Client: The target is a bacterial nuclear transport factor 2 family protein: MIDQRRAEDYAREWVEAWNAHDLDRIMAHYDDDVVFTSPFVAEVTGGADGTIEGAASLRPYFTAALARSPDLHFADVSVLVGASSVCLLYRTVRGLRAAEVMVVDEGRVRRVYAHYAPAAGS

The starting nanobody, numbered sequentially along its chain, is: EVQLVESGGGLVQPGGSLRLSCTTSTSLFLFSDKGWYRQAPGKQRELVASITNGGRTDYADSMKGRFTISRDNARNTVFLEMNNLTTEDTAVYYCNADLMAEKGMVLDYWGQGTQVTVSS

This is the structural model for those sequences.
Amino acid sequence: MIDQRRAEDYAREWVEAWNAHDLDRIMAHYDDDVVFTSPFVAEVTGGADGTIEGAASLRPYFTAALARSPDLHFADVSVLVGASSVCLLYRTVRGLRAAEVMVVDEGRVRRVYAHYAPAAGS
Amino acid sequence: EVQLVESGGGLVQPGGSLRLSCTTSTSLFLFSDKGWYRQAPGKQRELVASITNGGRTDYADSMKGRFTISRDNARNTVFLEMNNLTTEDTAVYYCNADLMAEKGMVLDYWGQGTQVTVSS
């Protein structure tokens, strides 16, 4: 069961870690066995199903994201609470709208489904 | 690997028209900003036209009214329609894509270029 206040505190720390470009703080949110799925993974890594398995593989993927986008910044953050998951909603570079559904187990993210849409008004 | 493939260049007489195409293999085309640049011998590469992922266009002053940039998201293609060409338009034309990636990361890709020659 996920409490709304705890979910909001989690989202704040997650966003602050990303906005500080602090990879160690970012990775502290993820379980060692995390499974990360995103439309960009397939296009960037050549993987067929858009999935990265394990924190050891996810870390260099996020390293590349921070390295190539020194102006990376998340704004307009909100959170939706599920039974065993949270959905983080935010805006990022050039107004790209993002949603990440995160399955949480014992305070750590075990599974992520990342979603994106172009900026509103496109 | 993501590749940009230009086509449609060639030899044309002054006053003529050409349509350049740039196609990419990635379904992430929708999230990208695109541009056409050109480089004449001995000159620096210059912007010709750009179009954002939202469809907003911009043109270099000397191209306004003669050139039109557009995109076909279903076919992962960006176009440059060039009208009323003059010998001063002779150059290699390059497609550039500024693809969005994870968390808004930007990946900068260039095509190999297509030659446009305006000559009588």

Consultant: All structures and effects on binding here are computed predictions, not measurements.

Client: What does G54→R do in the binder's CDR2?

Consultant: The variant is predicted to bind worse. G54 only grazes S122 at the target's C-terminus, and with arginine there is no reliable model of the complex. The loop may need glycine's small size or flexibility.

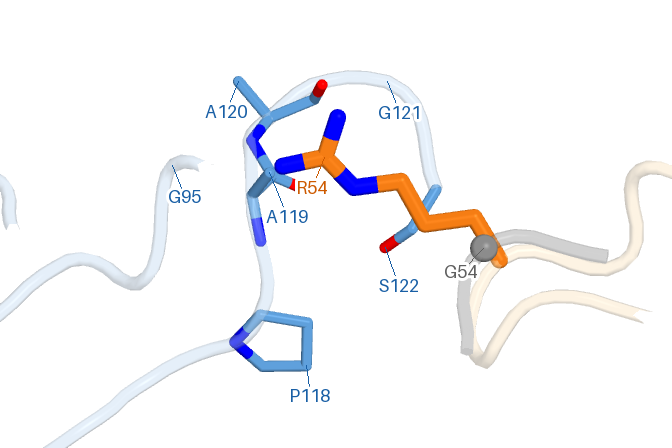
G54→R overlaid on the parent's pose near target P118, A119 and S122, with the old side chain gray, the new one orange and target residues blue. Here and below, any dashes link polar atoms that lie close in one sampled model; some don't hold up in repeat predictions, and the text doesn't count them.

Client: What about G104→L, in CDR3?

Consultant: Predicted affinity decreases sharply. G104 lies lightly against target S69, T92, V93 and L96, and the leucine variant cannot be placed with confidence. There is probably little room for a side chain, so light contact need not mean free space.

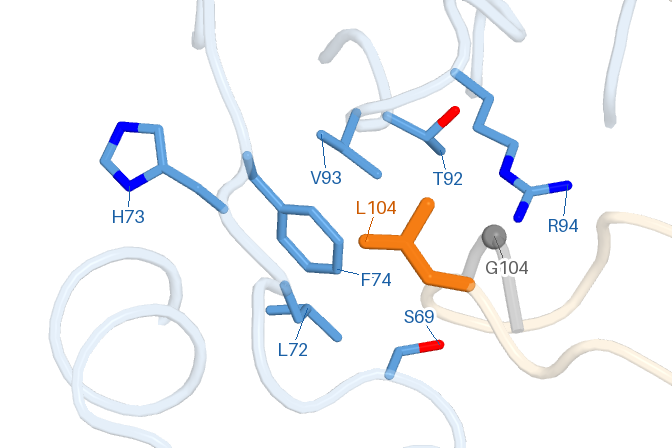
G104→L among target S69, T92 and V93.

Client: And its neighbor, K103→G?

Consultant: That is predicted to impair binding. K103 lies among target W14, W18, F62 and F74, makes backbone hydrogen bonds with T92 and Y116, and forms a salt bridge with target E100. Lysine suits this pocket, offering a hydrocarbon stem to the rings and a positive tip to the acid. Glycine offers neither, and its pose is uncertain.

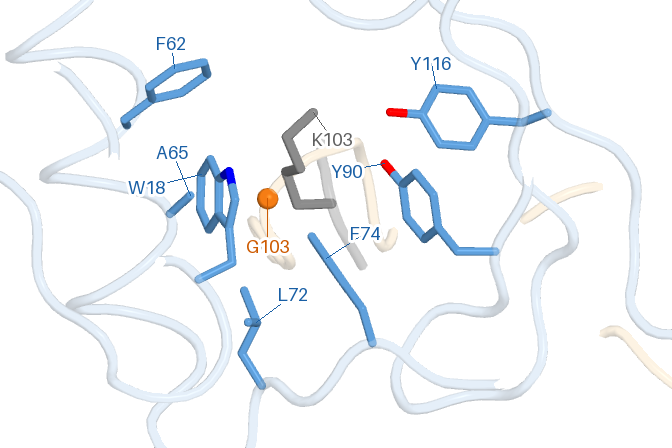
K103→G beside target W18, F62 and F74.

Client: How do S27→K in CDR1 and A101→Y in CDR3 fare together?

Consultant: Predicted affinity decreases. In the parent sequence, S27 hydrogen-bonds to target E43 and A101 just brushes target F40. Lysine near an acid and tyrosine near a ring sound plausible, but no dependable pose emerges, and either mutation could be responsible.

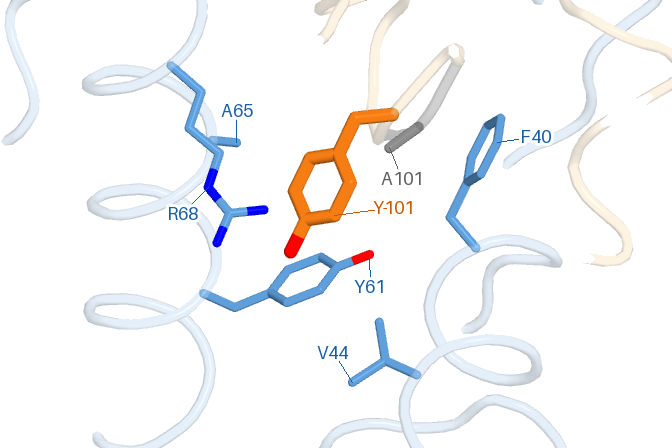
A101→Y near target F40, V44 and Y61.

Client: What happens with T26→R in CDR1 plus K103→S?

Consultant: This variant is predicted to bind far worse, and its placement is unresolved. It replaces a threonine that hydrogen-bonds to target E43, while serine is too short to span the aromatic pocket and has no charge for target E100. The two effects cannot be separated.

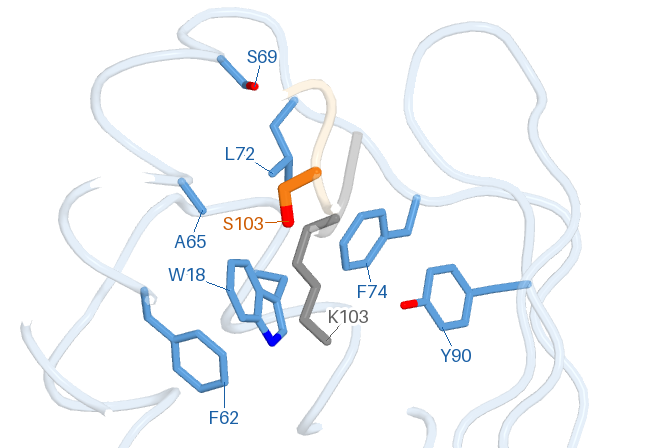
K103→S near target W18, F62 and F74.

Client: And S27→G with K103→L?

Consultant: The pair is predicted to impair binding severely, leaving no trustworthy pose. Glycine removes the hydroxyl available to target E43. Leucine is greasy enough for the pocket's rings but cannot form the salt bridge, which may matter, although the CDR1 mutation could contribute too.

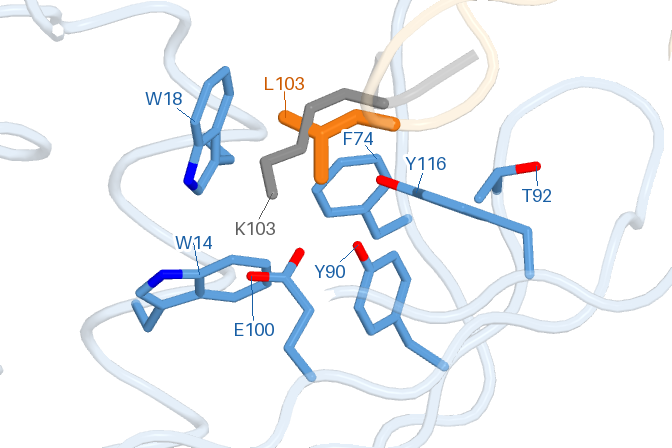
K103→L among target W14, W18 and E100.

Client: How does K103→H do alone?

Consultant: It is predicted to bind worse, with no clear binding geometry. Histidine is shorter than lysine and mostly neutral, so I infer that a ring among the target's aromatics does not replace a charge that reaches target E100.

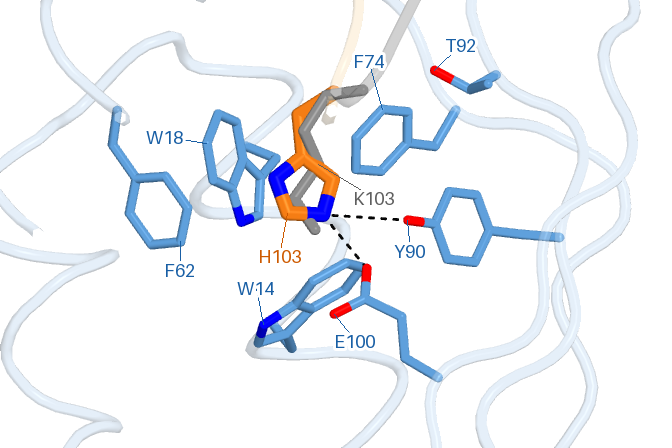
K103→H beside target W18, F74 and E100.

Client: What of A101→W with E102→F, both in CDR3?

Consultant: Predicted affinity decreases greatly. E102 rests against target F36, F40, Y61 and Y116 while hydrogen-bonding to S38, Y61 and Y116. Phenylalanine's side chain cannot make those bonds, and tryptophan adds bulk near target F40. Without a reliable pose, both remain possible causes.

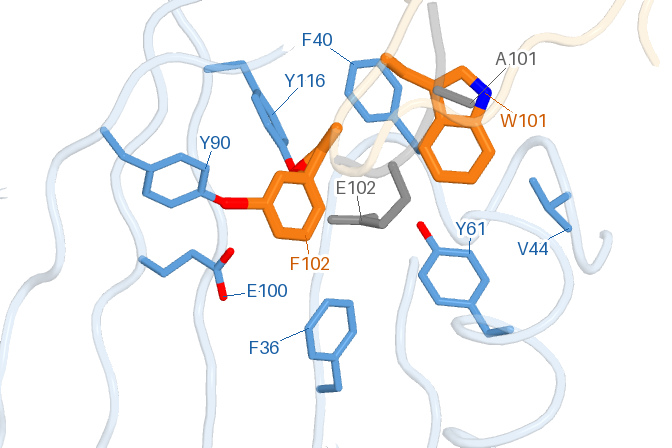
E102→F and A101→W near target F36, F40, Y61 and Y116.

Client: What does E102→D do?

Consultant: It is predicted to bind far better, and this variant becomes the parent sequence. Aspartate keeps the charge, the aromatic neighbors and the hydrogen bonds to target S38, Y61 and Y116, on a side chain one carbon shorter. Elsewhere, binder V2 now meets target E43, and binder N53 touches target P118 and hydrogen-bonds to the backbone of target R94. The shorter acid may let the whole nanobody settle more snugly.

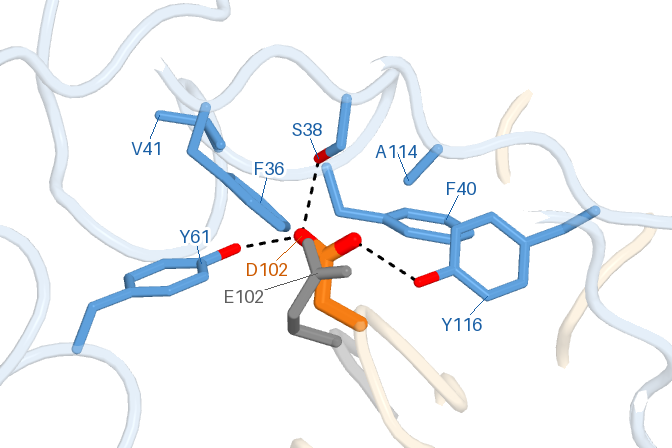
E102→D among target S38, Y61 and Y116.

Client: How about F31→M in CDR1 with L107→E in CDR3?

Consultant: Together they are predicted to impair binding greatly. Methionine keeps F31's contacts with target Y116, A117 and P118 but loses F40 and L96. Glutamate stays against target R68, with no salt bridge appearing, and loses leucine's contact with target V44. Binder D33 also loses its salt bridge to target R94, and binder N53 its bonds to the target backbone, though binder T26 gains contact with target E43. Thinner hydrophobic packing at either site could underlie the result.

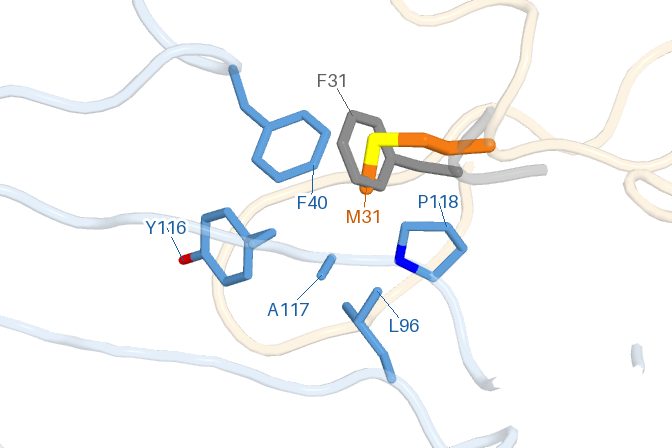
F31→M beside target F40, L96 and Y116.

Client: And G54→I with D102→Y?

Consultant: That variant is predicted to bind much worse and has no convincing pose. Isoleucine adds bulk where glycine skims target A119, A120 and G121. Tyrosine puts a large neutral ring where a small acid bonds to target S38, Y61 and Y116. Either could crowd its site.

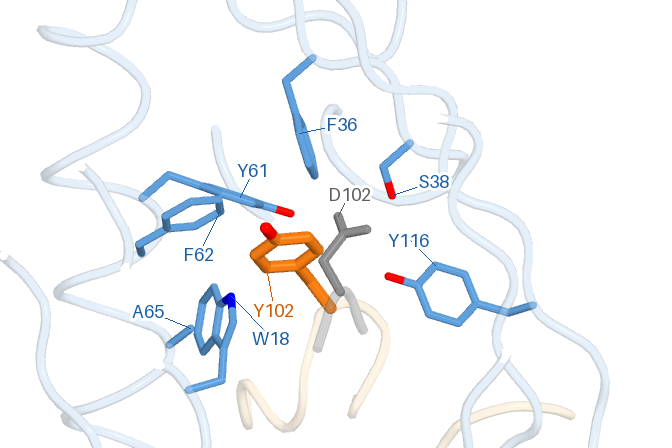
D102→Y near target S38, Y61 and Y116.

Client: What comes of D102→F plus M105→F in CDR3?

Consultant: Predicted affinity decreases steeply, and the complex cannot be modelled reliably. Position 102 again loses its hydrogen-bonding group. M105 lies along target V44, Y61, A65 and R68, a helical surface that a rigid ring may follow less easily, though this variant does not isolate that effect.

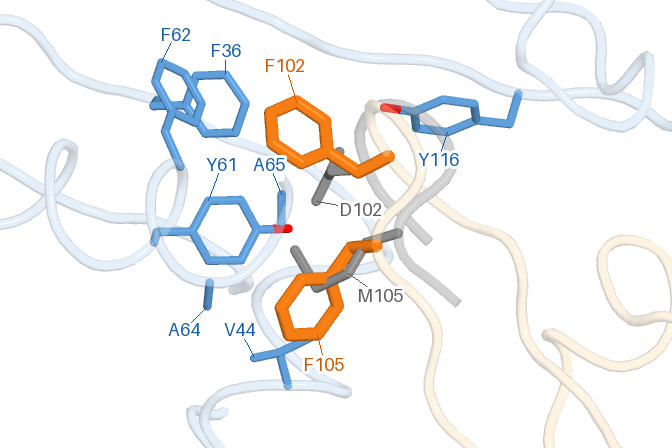
D102→F and M105→F near target F36, V44, Y61 and A65.

Client: What about N53→Q in CDR2 and M100→W in CDR3?

Consultant: They are predicted to impair binding. Glutamine keeps the hydrogen bond to the backbone of target A119 but loses the one to R94. Tryptophan touches target R94 and L96 as methionine does, yet binder D33 and D98 both lose their salt bridges to R94. One or both larger side chains seem to disturb the network around that arginine.

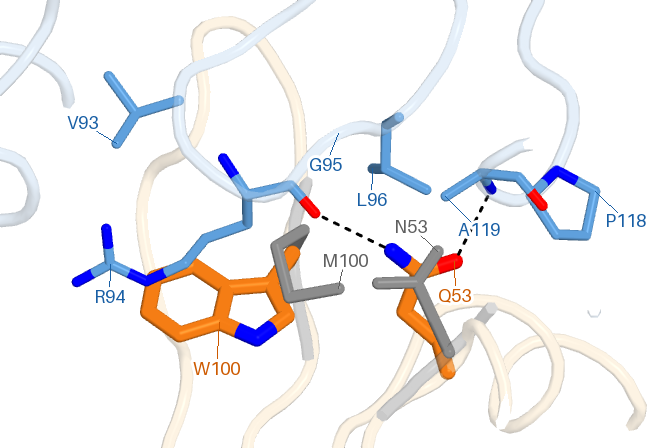
N53→Q and M100→W around target R94, L96 and A119.

Client: And A101→G with D102→S?

Consultant: The variant is predicted to bind far worse, with its orientation left uncertain. Glycine removes the methyl group resting on target F40 and may loosen the loop. Serine is small and polar, but probably cannot reproduce the carboxylate's bonds to target S38, Y61 and Y116.

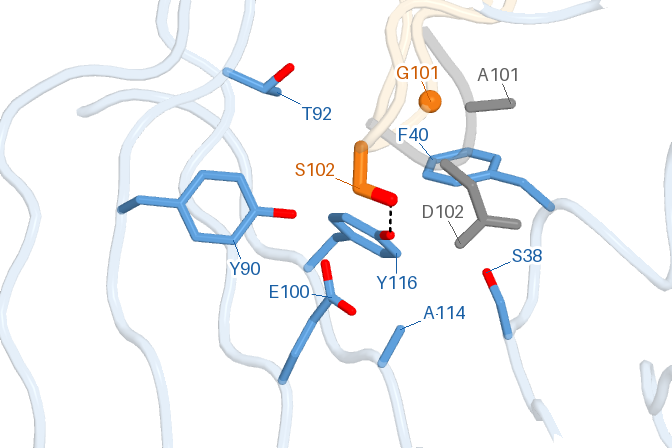
D102→S and A101→G near target S38, F40 and Y116.

Client: How do R56→S in CDR2 and M100→V fare?

Consultant: Predicted affinity increases, and both mutations join E102→D in the parent sequence. R56 has no lasting target contact, whereas serine hydrogen-bonds to target S122. Compact, branched valine keeps methionine's contacts with target R94 and L96 and adds V93. Binder L99 also gains target F40, while D102 stops packing against target Y116 but keeps that hydrogen bond. Either mutation, or both, may supply the benefit.

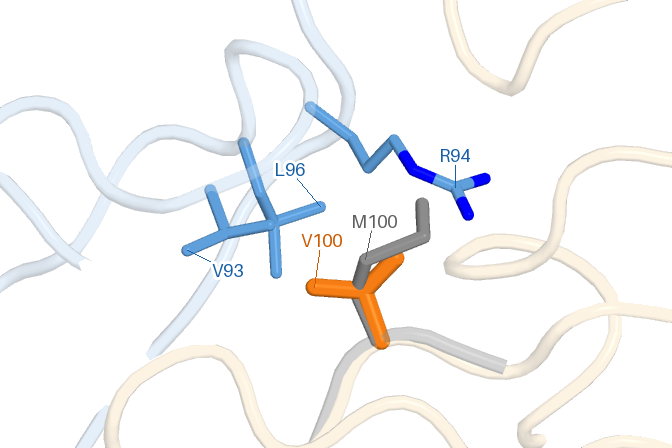
M100→V beside target V93, R94 and L96.

Client: What does D102→E do in this background?

Consultant: Restoring glutamate is predicted to impair binding. Its hydrogen-bond partners are unchanged, it regains packing against target Y116, and binder K103 picks up target W14. However, binder L99 loses target F40 and binder M105 loses target Y61. That trade does not clearly explain the result, but the predictions prefer aspartate in both backgrounds.

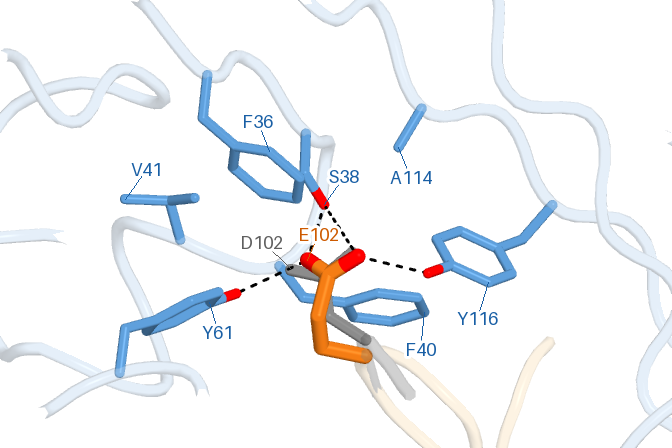
D102→E among target S38, F40, Y61 and Y116.

Client: And D33→Y, in CDR1?

Consultant: Predicted affinity decreases. The salt bridge from D33 to target R94 disappears, and tyrosine finds no stable partner. Nearby, binder F29 and L30 gain target Y116 and L96 respectively, but binder L28 loses target P39, and binder F31 loses target F40 and L96. The acid probably helps position the loop.

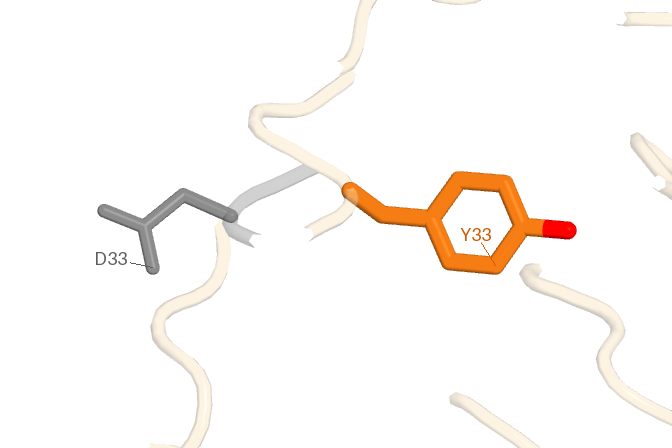
D33→Y with the parent overlaid on the variant's pose, and no target residue near enough to draw.

Client: Which design comes out best overall?

Consultant: The one carrying R56→S, M100→V and E102→D is predicted to bind far better than the start, with moderate confidence in its modelled interface: EVQLVESGGGLVQPGGSLRLSCTTSTSLFLFSDKGWYRQAPGKQRELVASITNGGSTDYADSMKGRFTISRDNARNTVFLEMNNLTTEDTAVYYCNADLVADKGMVLDYWGQGTQVTVSS

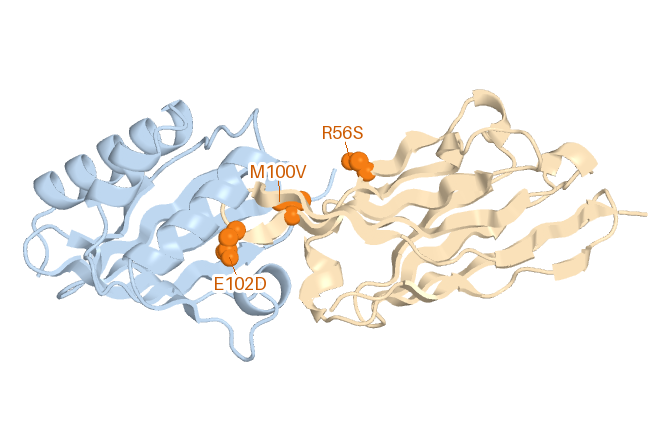
The final complex, with the target pale blue, the binder pale orange and the side chains of R56→S, M100→V and E102→D as orange spheres.

Client: So what does this target want from a binder?

Consultant: The predictions favor a CDR3 that brings charged groups into an aromatic pocket. That means a short acid at binder position 102 for target S38, Y61 and Y116, lysine at 103 for target E100 and the surrounding rings, and glycine at 104.

Around that core, they favor hydrophobic binder side chains: L28, F31, L99 and A101 against target F40, and M105 and L107 along the helix bearing target R68. Target R94 is best met by binder acids at 33 and 98, with N53 bonding to its backbone. Serine at binder position 56 and valine at 100 are favored as a pair.

They disfavor bulk at binder positions 54 and 104, replacing K103, lengthening D102 and trading D33 for a ring. Neutral residues at 102 and aromatics at 100, 101 or 105 also look unpromising, though that evidence comes only from paired mutations.